Side-chain replacements in a minibinder against a 2'-5' RNA ligase family protein

The target is a 2'-5' RNA ligase family protein from Aliidongia.

Target sequence: MTVAVVLDLDPSAATVLDWLAGTLEHSAGLPSYRQTYSQAGLGPHMALAAYETVYLADLAPRLDRWAAAEVPPTIRLGSLGVFGGPSGTLYLAPIVGPALLALHERFHMAFADLAPHRWPFYETGNWIPHVALAQNLDGLSLAGAVEALAPGFAPIDAQLPALRVISYDPLETLHLSMLGAGVF

Starting minibinder sequence: GLSKKEEKKIKRKIRFALRRELQILQQALLKLVDEAEAESKAENAEEIANELREIIAEIVDAVDDIIIKTFS

This is the structural model for those sequences.
């Protein structure tokens, strides 16, 4: 099954994103990430990697050990971005500094044995880090989403305290690890 | 004075300027909650912090409703 390994936003950052999602829903009449994720208990997150097939029983203790040794990073979501195409995405983009790139590289080096998902923008050297606000938008809806949020946008500071494994069919959490538990 | 077109343009500018400041205020308030949670030794610190986040969200929504009604 296809899985993503993601980092969750902290509760305070998630509260800000919830407000932005509400703006899309009520001011623009558009769906947000909340329609996709709410019934699965998922909040906003940033993917580190995705894989075509995993054996979770083998992977979970490795993820726990990796996560325990990592200090929860801080990021600044500094801009709005879009993925185009017939099913567009509006997302928040972090400022990408050396620490964030190094975190991503450490993850991929530790799990280099796993079969990557075919979408190329999870891979080192090709990574487009993003936090999705709305997905599956046609061109007019995507333009409307940008119009609703861009004129009033201010950067958002966030911490990433937890690593989560998500399946997509069905949508559910398969595993959760807290970052930094072994650093206390 | 101002034409209807000019009035709508000014209202739109004010609305988005206020919404930007509201986002900044929201983050400042949530940072105070984060700091209080991190410093607290109470067993229910996380529960109280989440209740405060919900209250902040409600206040922000109420202010945003006023902004939208006033400058639409």
């Amino acid at each position: 099954m296809t899985v993503a390994v993601v980092l969750d936003l902290d509760p305070s950052a998630a509260t800000v994103l919830d407000w932005l999602a509400g703006t899309l829903e009520h001011s623009a009449g558009l769906p947000s990430y909340r329609q996709t994720y709410s019934q699965a208990g998922l909040g906003p997150h940033m993917a580190l990697a995705a894989y075509e097939t995993v054996y979770l029983a083998d992977l979970a203790p490795r993820l726990d050990r990796w996560a325990a040794a990592e200090v929860p990073p801080t990021i600044r979501l500094g801009s709005l971005g879009v993925f185009g195409g017939p099913s567009g995405t509006l997302y928040l983009a972090p400022i990408v500094g050396p620490a964030l790139l190094a975190l991503h590289e450490r993850f991929h080096m530790a799990f280099a044995d796993l079969a990557p998902h075919r979408w190329p923008f999870y891979e080192t050297g090709n990574w487009i880090p993003h936090v999705a606000l709305a997905q599956n938008l046609d061109g007019l809806s995507l333009a409307g989403a940008v119009e609703a949020l861009a004129p009033g946008f201010a950067p958002i500071d966030a911490q990433l305290p937890a690593l989560r494994v998500i399946s997509y069919d069905p949508l559910e959490t398969l595993h959760l690890s807290m970052l930094g538990a072994g650093v206390f | 004075g101002l034409s209807k077109k000019e009035e709508k343009k000014i209202k739109r500018k004010i609305r988005f300027a206020l919404r930007r400041e509201l986002q900044i205020l929201q983050q400042a308030l949530l940072k105070l909650v984060d700091e209080a949670e991190a410093e607290s030794k109470a067993e229910n610190a996380e529960e109280i912090a989440n209740e405060l986040r919900e209250i902040i969200a409600e206040i922000v929504d109420a202010v945003d409703d006023i902004i939208i009604k006033t400058f639409s």

All structures and effects described here are computed predictions, and none rests on a binding measurement.

(1) Carrying glutamine 23 to serine, the binder is predicted to interact far more weakly with the target than does the template, the best design so far and here the starting sequence. Gln23, in the binder's first helix, lies against target Val16, Trp19 and Ala154 and hydrogen-bonds to the Ala154 backbone. The variant has no reliably modelled binding position, probably because serine is too short to fill this space.

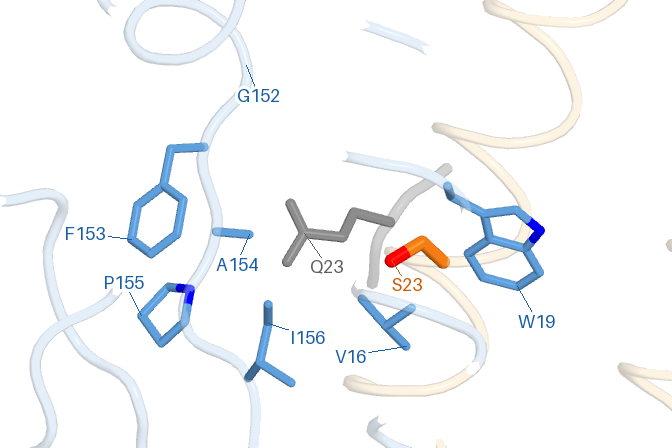
Glutamine 23 to serine near target Val16, Trp19 and Ala154, with the old side chain in gray, the new one in orange and target residues in blue. In every panel, a dashed line is a polar contact in that particular model; the description keeps to bonds found in a majority of the models.

(2) The glutamine 26 to phenylalanine variant is a much worse predicted binder than the template. The first-helix side chain trades target Val16 for Trp19. Binder Phe16 gains contact with target Ala148 and binder Arg19 a hydrogen bond to target Ser27, but binder Gln23 and Arg53 lose their contacts with target Ala154 and Pro11, respectively. The rigid ring may shift the binder's seating. The template is retained.

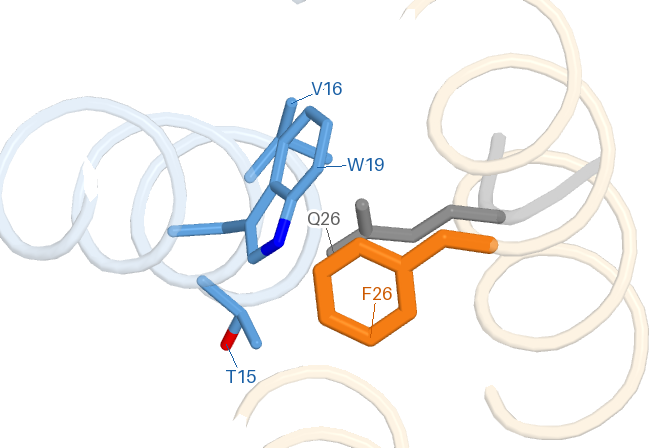
Glutamine 26 to phenylalanine beside target Thr15, Val16 and Trp19.

(3) According to the model, arginine 20 to threonine severely impairs recognition of the target. Binder Arg20 extends from the first helix along a target loop, touching Gly152 and Ala154 and hydrogen-bonding to the Phe153 backbone. With threonine, the complex cannot be modelled with confidence. A short, branched side chain presumably lacks the reach for these interactions, and arginine stays.

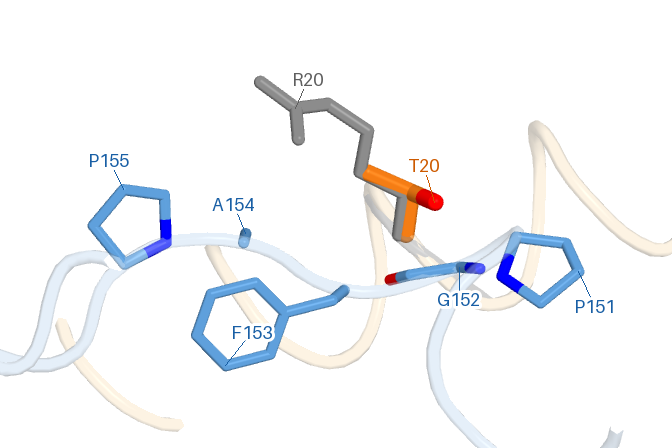
Arginine 20 to threonine, overlaid on the template's pose, with target Gly152, Phe153 and Ala154.

(4) Under phenylalanine 16 to histidine, the interface is expected to become stronger. In the first helix, Phe16 touches target Pro151 and Gly152, whereas His16 keeps only Pro151, and binder Leu22 now meets target Trp19. A smaller, more polar ring may suit this loop while letting the helix settle against the tryptophan. This variant becomes the template.

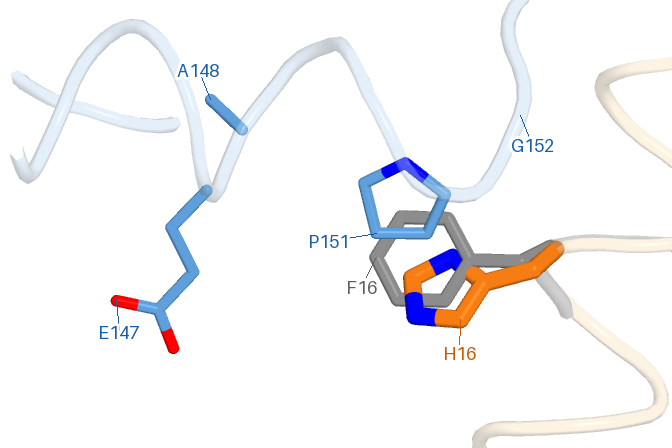
Phenylalanine 16 to histidine near target Pro151 and Gly152.

(5) The combination of glutamine 27 to histidine, leucine 30 to asparagine and valine 60 to methionine compares very poorly with the template in prediction and is set aside. Binder Gln27 hydrogen-bonds to the backbone of target Pro155 and Asp157 and touches Ile156. Binder Leu30 covers target Ser12 and Thr15, and Val60, in the second helix, rests on target Trp19. No dependable arrangement emerges for the variant, and the three effects cannot be separated.

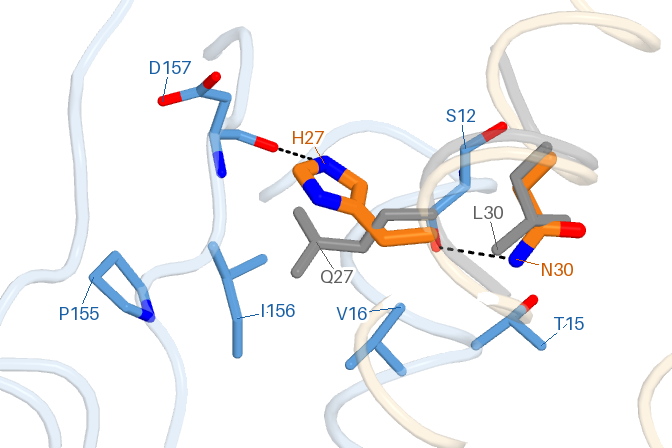
Glutamine 27 to histidine and leucine 30 to asparagine, with target Ser12, Thr15, Pro155, Ile156 and Asp157.

(6) With glutamine 23 to leucine, alanine 36 to serine and valine 60 to isoleucine, the binder is predicted to hold the target far more loosely, so the template stands. Binder Gln23 and Val60 both contact target Trp19, while Ala36 has no steady partner on the target. The variant's placement is uncertain, and this round cannot show which replacement is responsible.

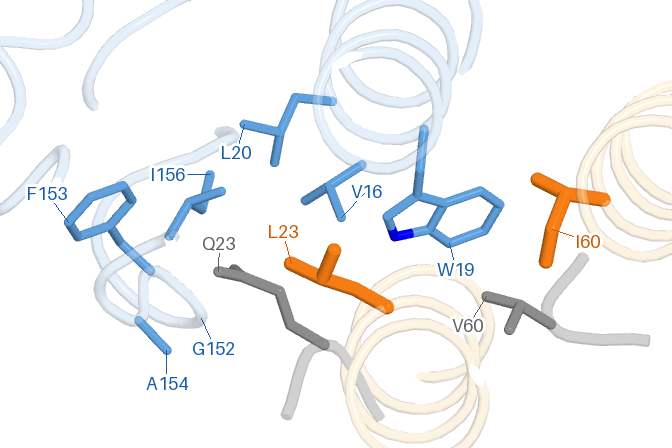
Glutamine 23 to leucine and valine 60 to isoleucine around target Val16, Trp19 and Ala154.

(7) Carrying glutamate 21 to glutamine, the binder forms a predicted interaction that roughly matches the template's. Neither side chain at this first-helix position makes steady contact with the target, which probably explains why removing the charge matters little. The replacement is not adopted.

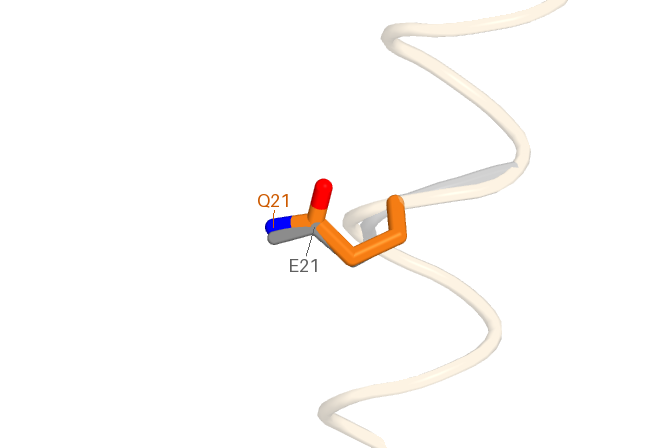
Glutamate 21 to glutamine, with no target residue close enough to be drawn.

(8) The variant combining arginine 19 to tyrosine, glutamine 26 to lysine and arginine 53 to lysine is a far worse binder in the model and is discarded. Binder Arg19 lies against target Trp19 and hydrogen-bonds to Thr23, while Gln26 touches target Val16. From the second helix, Arg53 contacts target Pro11 and hydrogen-bonds to Ser12. The variant cannot be placed reliably. Losing the arginines' hydrogen-bonding groups may matter, but no single replacement can be blamed.

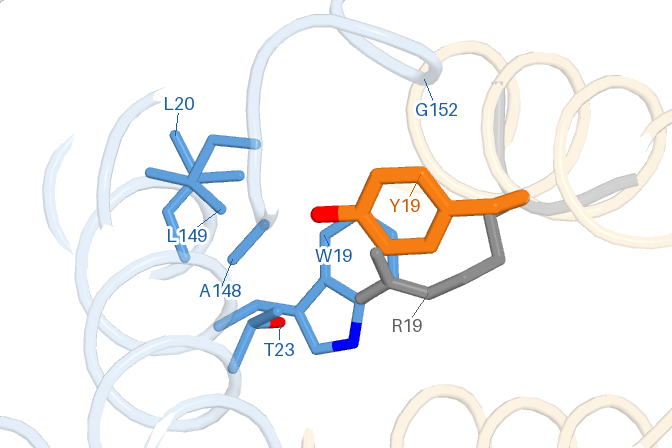
Arginine 19 to tyrosine, overlaid on the template's pose, near target Trp19 and Thr23.

(9) In the model, leucine 30 to lysine greatly impairs recognition. The first-helix leucine fits against target Ser12 and Thr15, and the lysine variant finds no well-defined binding position. A flexible, charged side chain is probably a poor substitute for this compact nonpolar cover. The template is unchanged.

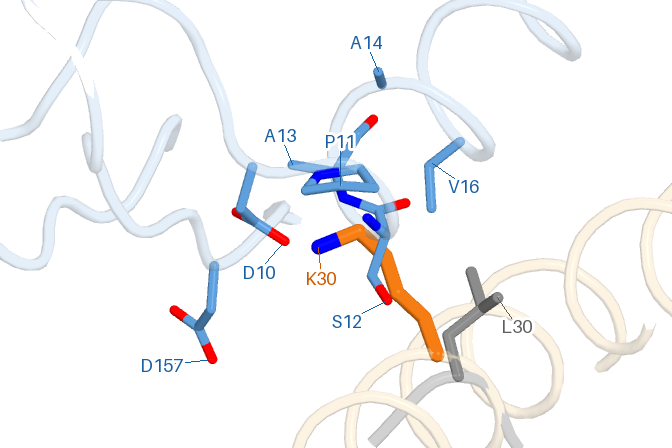
Leucine 30 to lysine, overlaid on the template's pose, near target Asp10, Ser12 and Val16.

(10) Under leucine 30 to isoleucine, the predicted interface becomes much weaker. The binder again lacks a trustworthy placement, although isoleucine has the same size and nonpolar character as leucine. Together with the lysine result, this suggests that the fit against target Ser12 and Thr15 depends on leucine's particular shape, which branches farther from the backbone. Leucine remains.

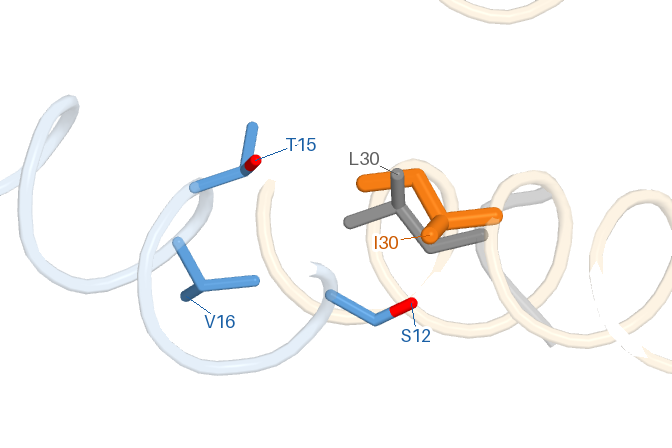
Leucine 30 to isoleucine beside target Ser12, Thr15 and Val16.

(11) Glutamine 23 to leucine, made alone, improves on the template in prediction. Leucine gives up the hydrogen bond to target Ala154 and the contact with Val16, but keeps touching Trp19 and Ala154 and adds Phe153 and Ile156. Binder Gln26 also reaches target Trp19. Given the serine result, filling this largely nonpolar site seems more important than hydrogen bonding within it. The loss in round 6 therefore probably involves the accompanying replacements. The new template carries His16 and Leu23.

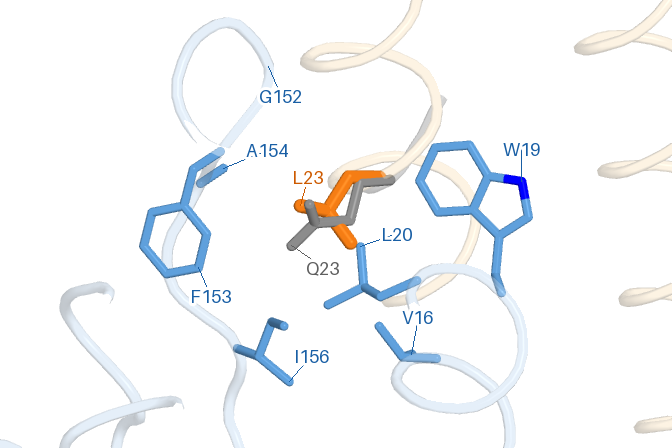
Glutamine 23 to leucine among target Val16, Trp19, Phe153, Ala154 and Ile156.

(12) With glutamine 27 to methionine, the binder is expected to bind far more loosely, and its position on the target becomes uncertain. Methionine could plausibly still touch target Ile156, but it cannot reproduce the amide's hydrogen bonds to the Pro155 and Asp157 backbone. Unlike position 23, this site appears to need polar pairing, and glutamine is kept.

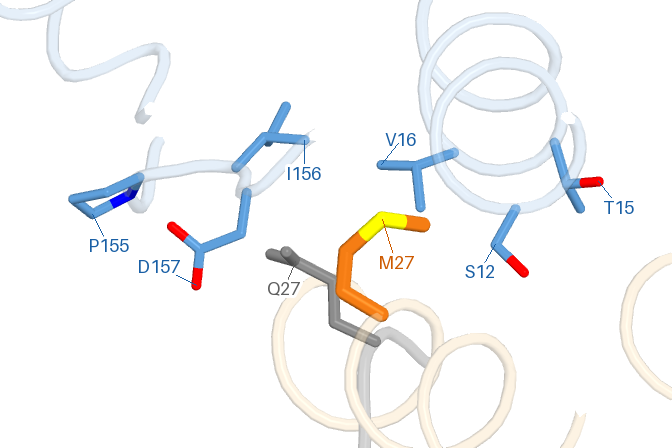
Glutamine 27 to methionine, overlaid on the template's pose, with target Pro155, Ile156 and Asp157.

(13) Carrying arginine 19 to histidine, glutamine 26 to tryptophan and arginine 53 to tyrosine, the binder has a much weaker predicted interaction than the template and is not taken forward. No convincing complex is modelled. The arginines that hydrogen-bond to target Thr23 and Ser12 are gone, and a large ring replaces the glutamine beside target Val16 and Trp19. Crowding would be consistent with round 2, but the causes are confounded.

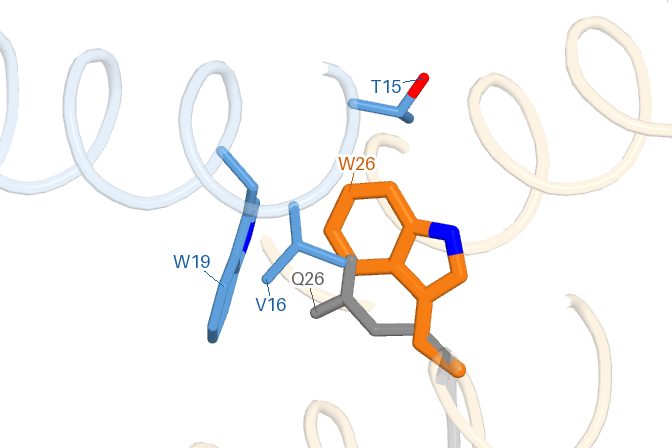
Glutamine 26 to tryptophan beside target Thr15, Val16 and Trp19.

(14) The glutamine 26 to methionine variant is about as good a predicted binder as the template. Methionine retains target Val16 and Trp19 and adds Thr15, so a flexible, unbranched chain appears to fit where phenylalanine does not. However, binder Leu23 loses contact with target Ile156, and binder Asp64 loses its hydrogen bond to target Trp19. Gains and losses may cancel, and the template stays.

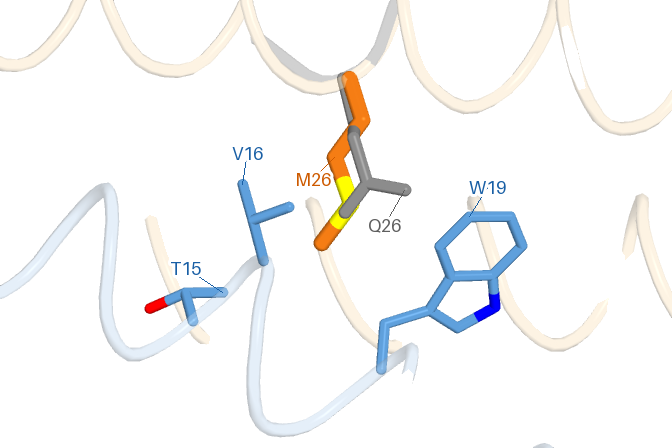
Glutamine 26 to methionine with target Thr15, Val16 and Trp19.

(15) According to the model, histidine 16 to asparagine sharply impairs recognition. Binder His16 rests on target Pro151, whereas the asparagine variant has no dependable bound arrangement. Since phenylalanine also supports a modelled complex, a flat ring against the proline seems to be the requirement, and polarity alone is insufficient. Histidine is retained.

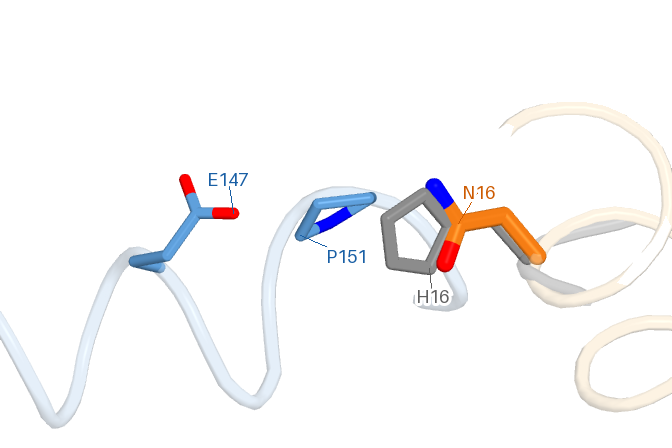
Histidine 16 to asparagine, overlaid on the template's pose, near target Glu147 and Pro151.

(16) Under alanine 42 to aspartate, the interface is predicted to become far weaker, with no reliable placement of the binder. Ala42 lies in the loop between the binder's helices and makes no steady target contact, so the contacts do not explain this result. An added negative charge among nearby glutamates might disturb the loop. The replacement is dropped.

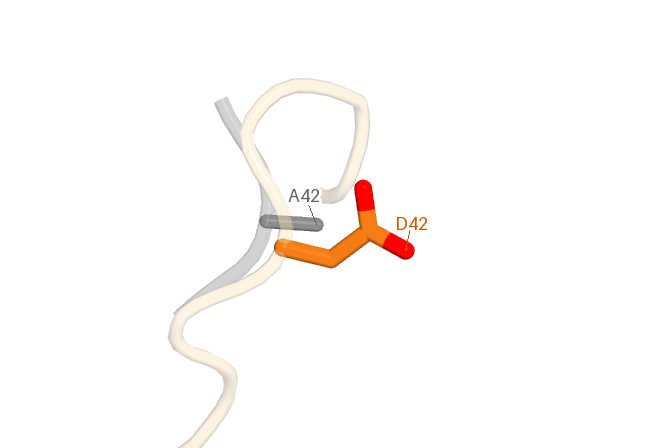
Alanine 42 to aspartate, overlaid on the template's pose, with no target residue close enough to be drawn.

(17) Together, glutamine 26 to methionine, leucine 52 to glutamine and glutamate 54 to lysine compare favorably with the template in prediction. Met26 touches target Thr15, Val16 and Trp19, with the same losses at binder Leu23 and Asp64 as in round 14. Positions 52 and 54, in the second helix, have no steady target contact before or after. As methionine alone is about neutral, the gain probably involves one or both of these replacements, though the contacts do not show how. All three are carried forward.

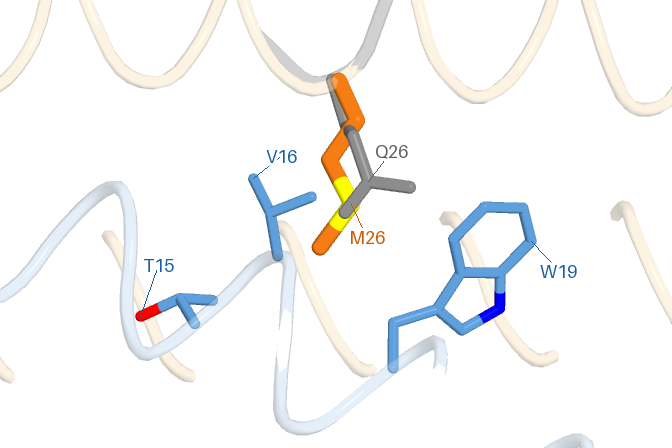
Glutamine 26 to methionine against target Thr15, Val16 and Trp19.

The best design overall is that of round 17, which differs from the start by His16, Leu23, Met26, Gln52 and Lys54. Its interface is modelled with confidence, and it is predicted to bind far better than the starting design.

Final sequence: GLSKKEEKKIKRKIRHALRRELLILMQALLKLVDEAEAESKAENAEEIANEQRKIIAEIVDAVDDIIIKTFS

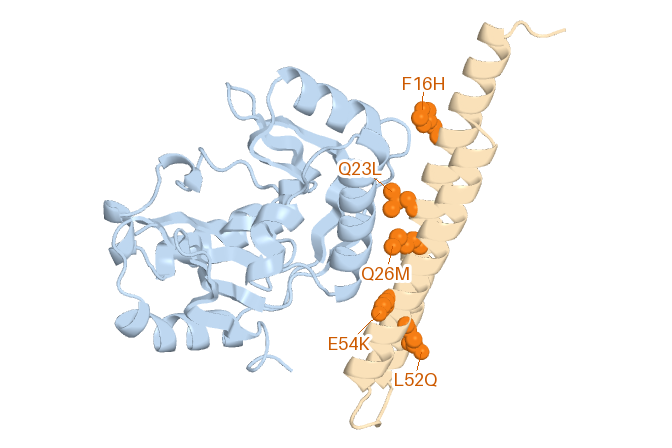
The final complex, with the target in pale blue, the binder in pale orange and the side chains that differ from the start as orange spheres.

The predictions favor a binder whose first helix spans the target helix bearing Ser12 to Thr23 and the segment from Pro151 to Asp157. At the center, they favor nonpolar packing around target Trp19, supplied by binder Leu22, Leu23, Met26 and Val60. Position 23 does best with leucine, and position 26 accepts flexible glutamine or methionine. Toward the ends, they favor a ring at position 16, preferably histidine, against target Pro151, and leucine at position 30 against target Ser12 and Thr15.

The target's exposed backbone appears to want long polar partners, with binder Arg20 bonding to Phe153 and binder Gln27 to Pro155 and Asp157. The final model also pairs binder Arg12 with target Glu147 in a salt bridge, and hydrogen-bonds binder Arg19 to target Thr23 and binder Asp34 and Arg53 to target Ser12, although none of these is tested singly.

The predictions disfavor the short side chains tried at binder positions 16, 20 and 23, phenylalanine at 26, methionine at 27, and lysine or even isoleucine at 30. They also disfavor aspartate at loop position 42, so a residue away from the interface cannot be assumed free to change.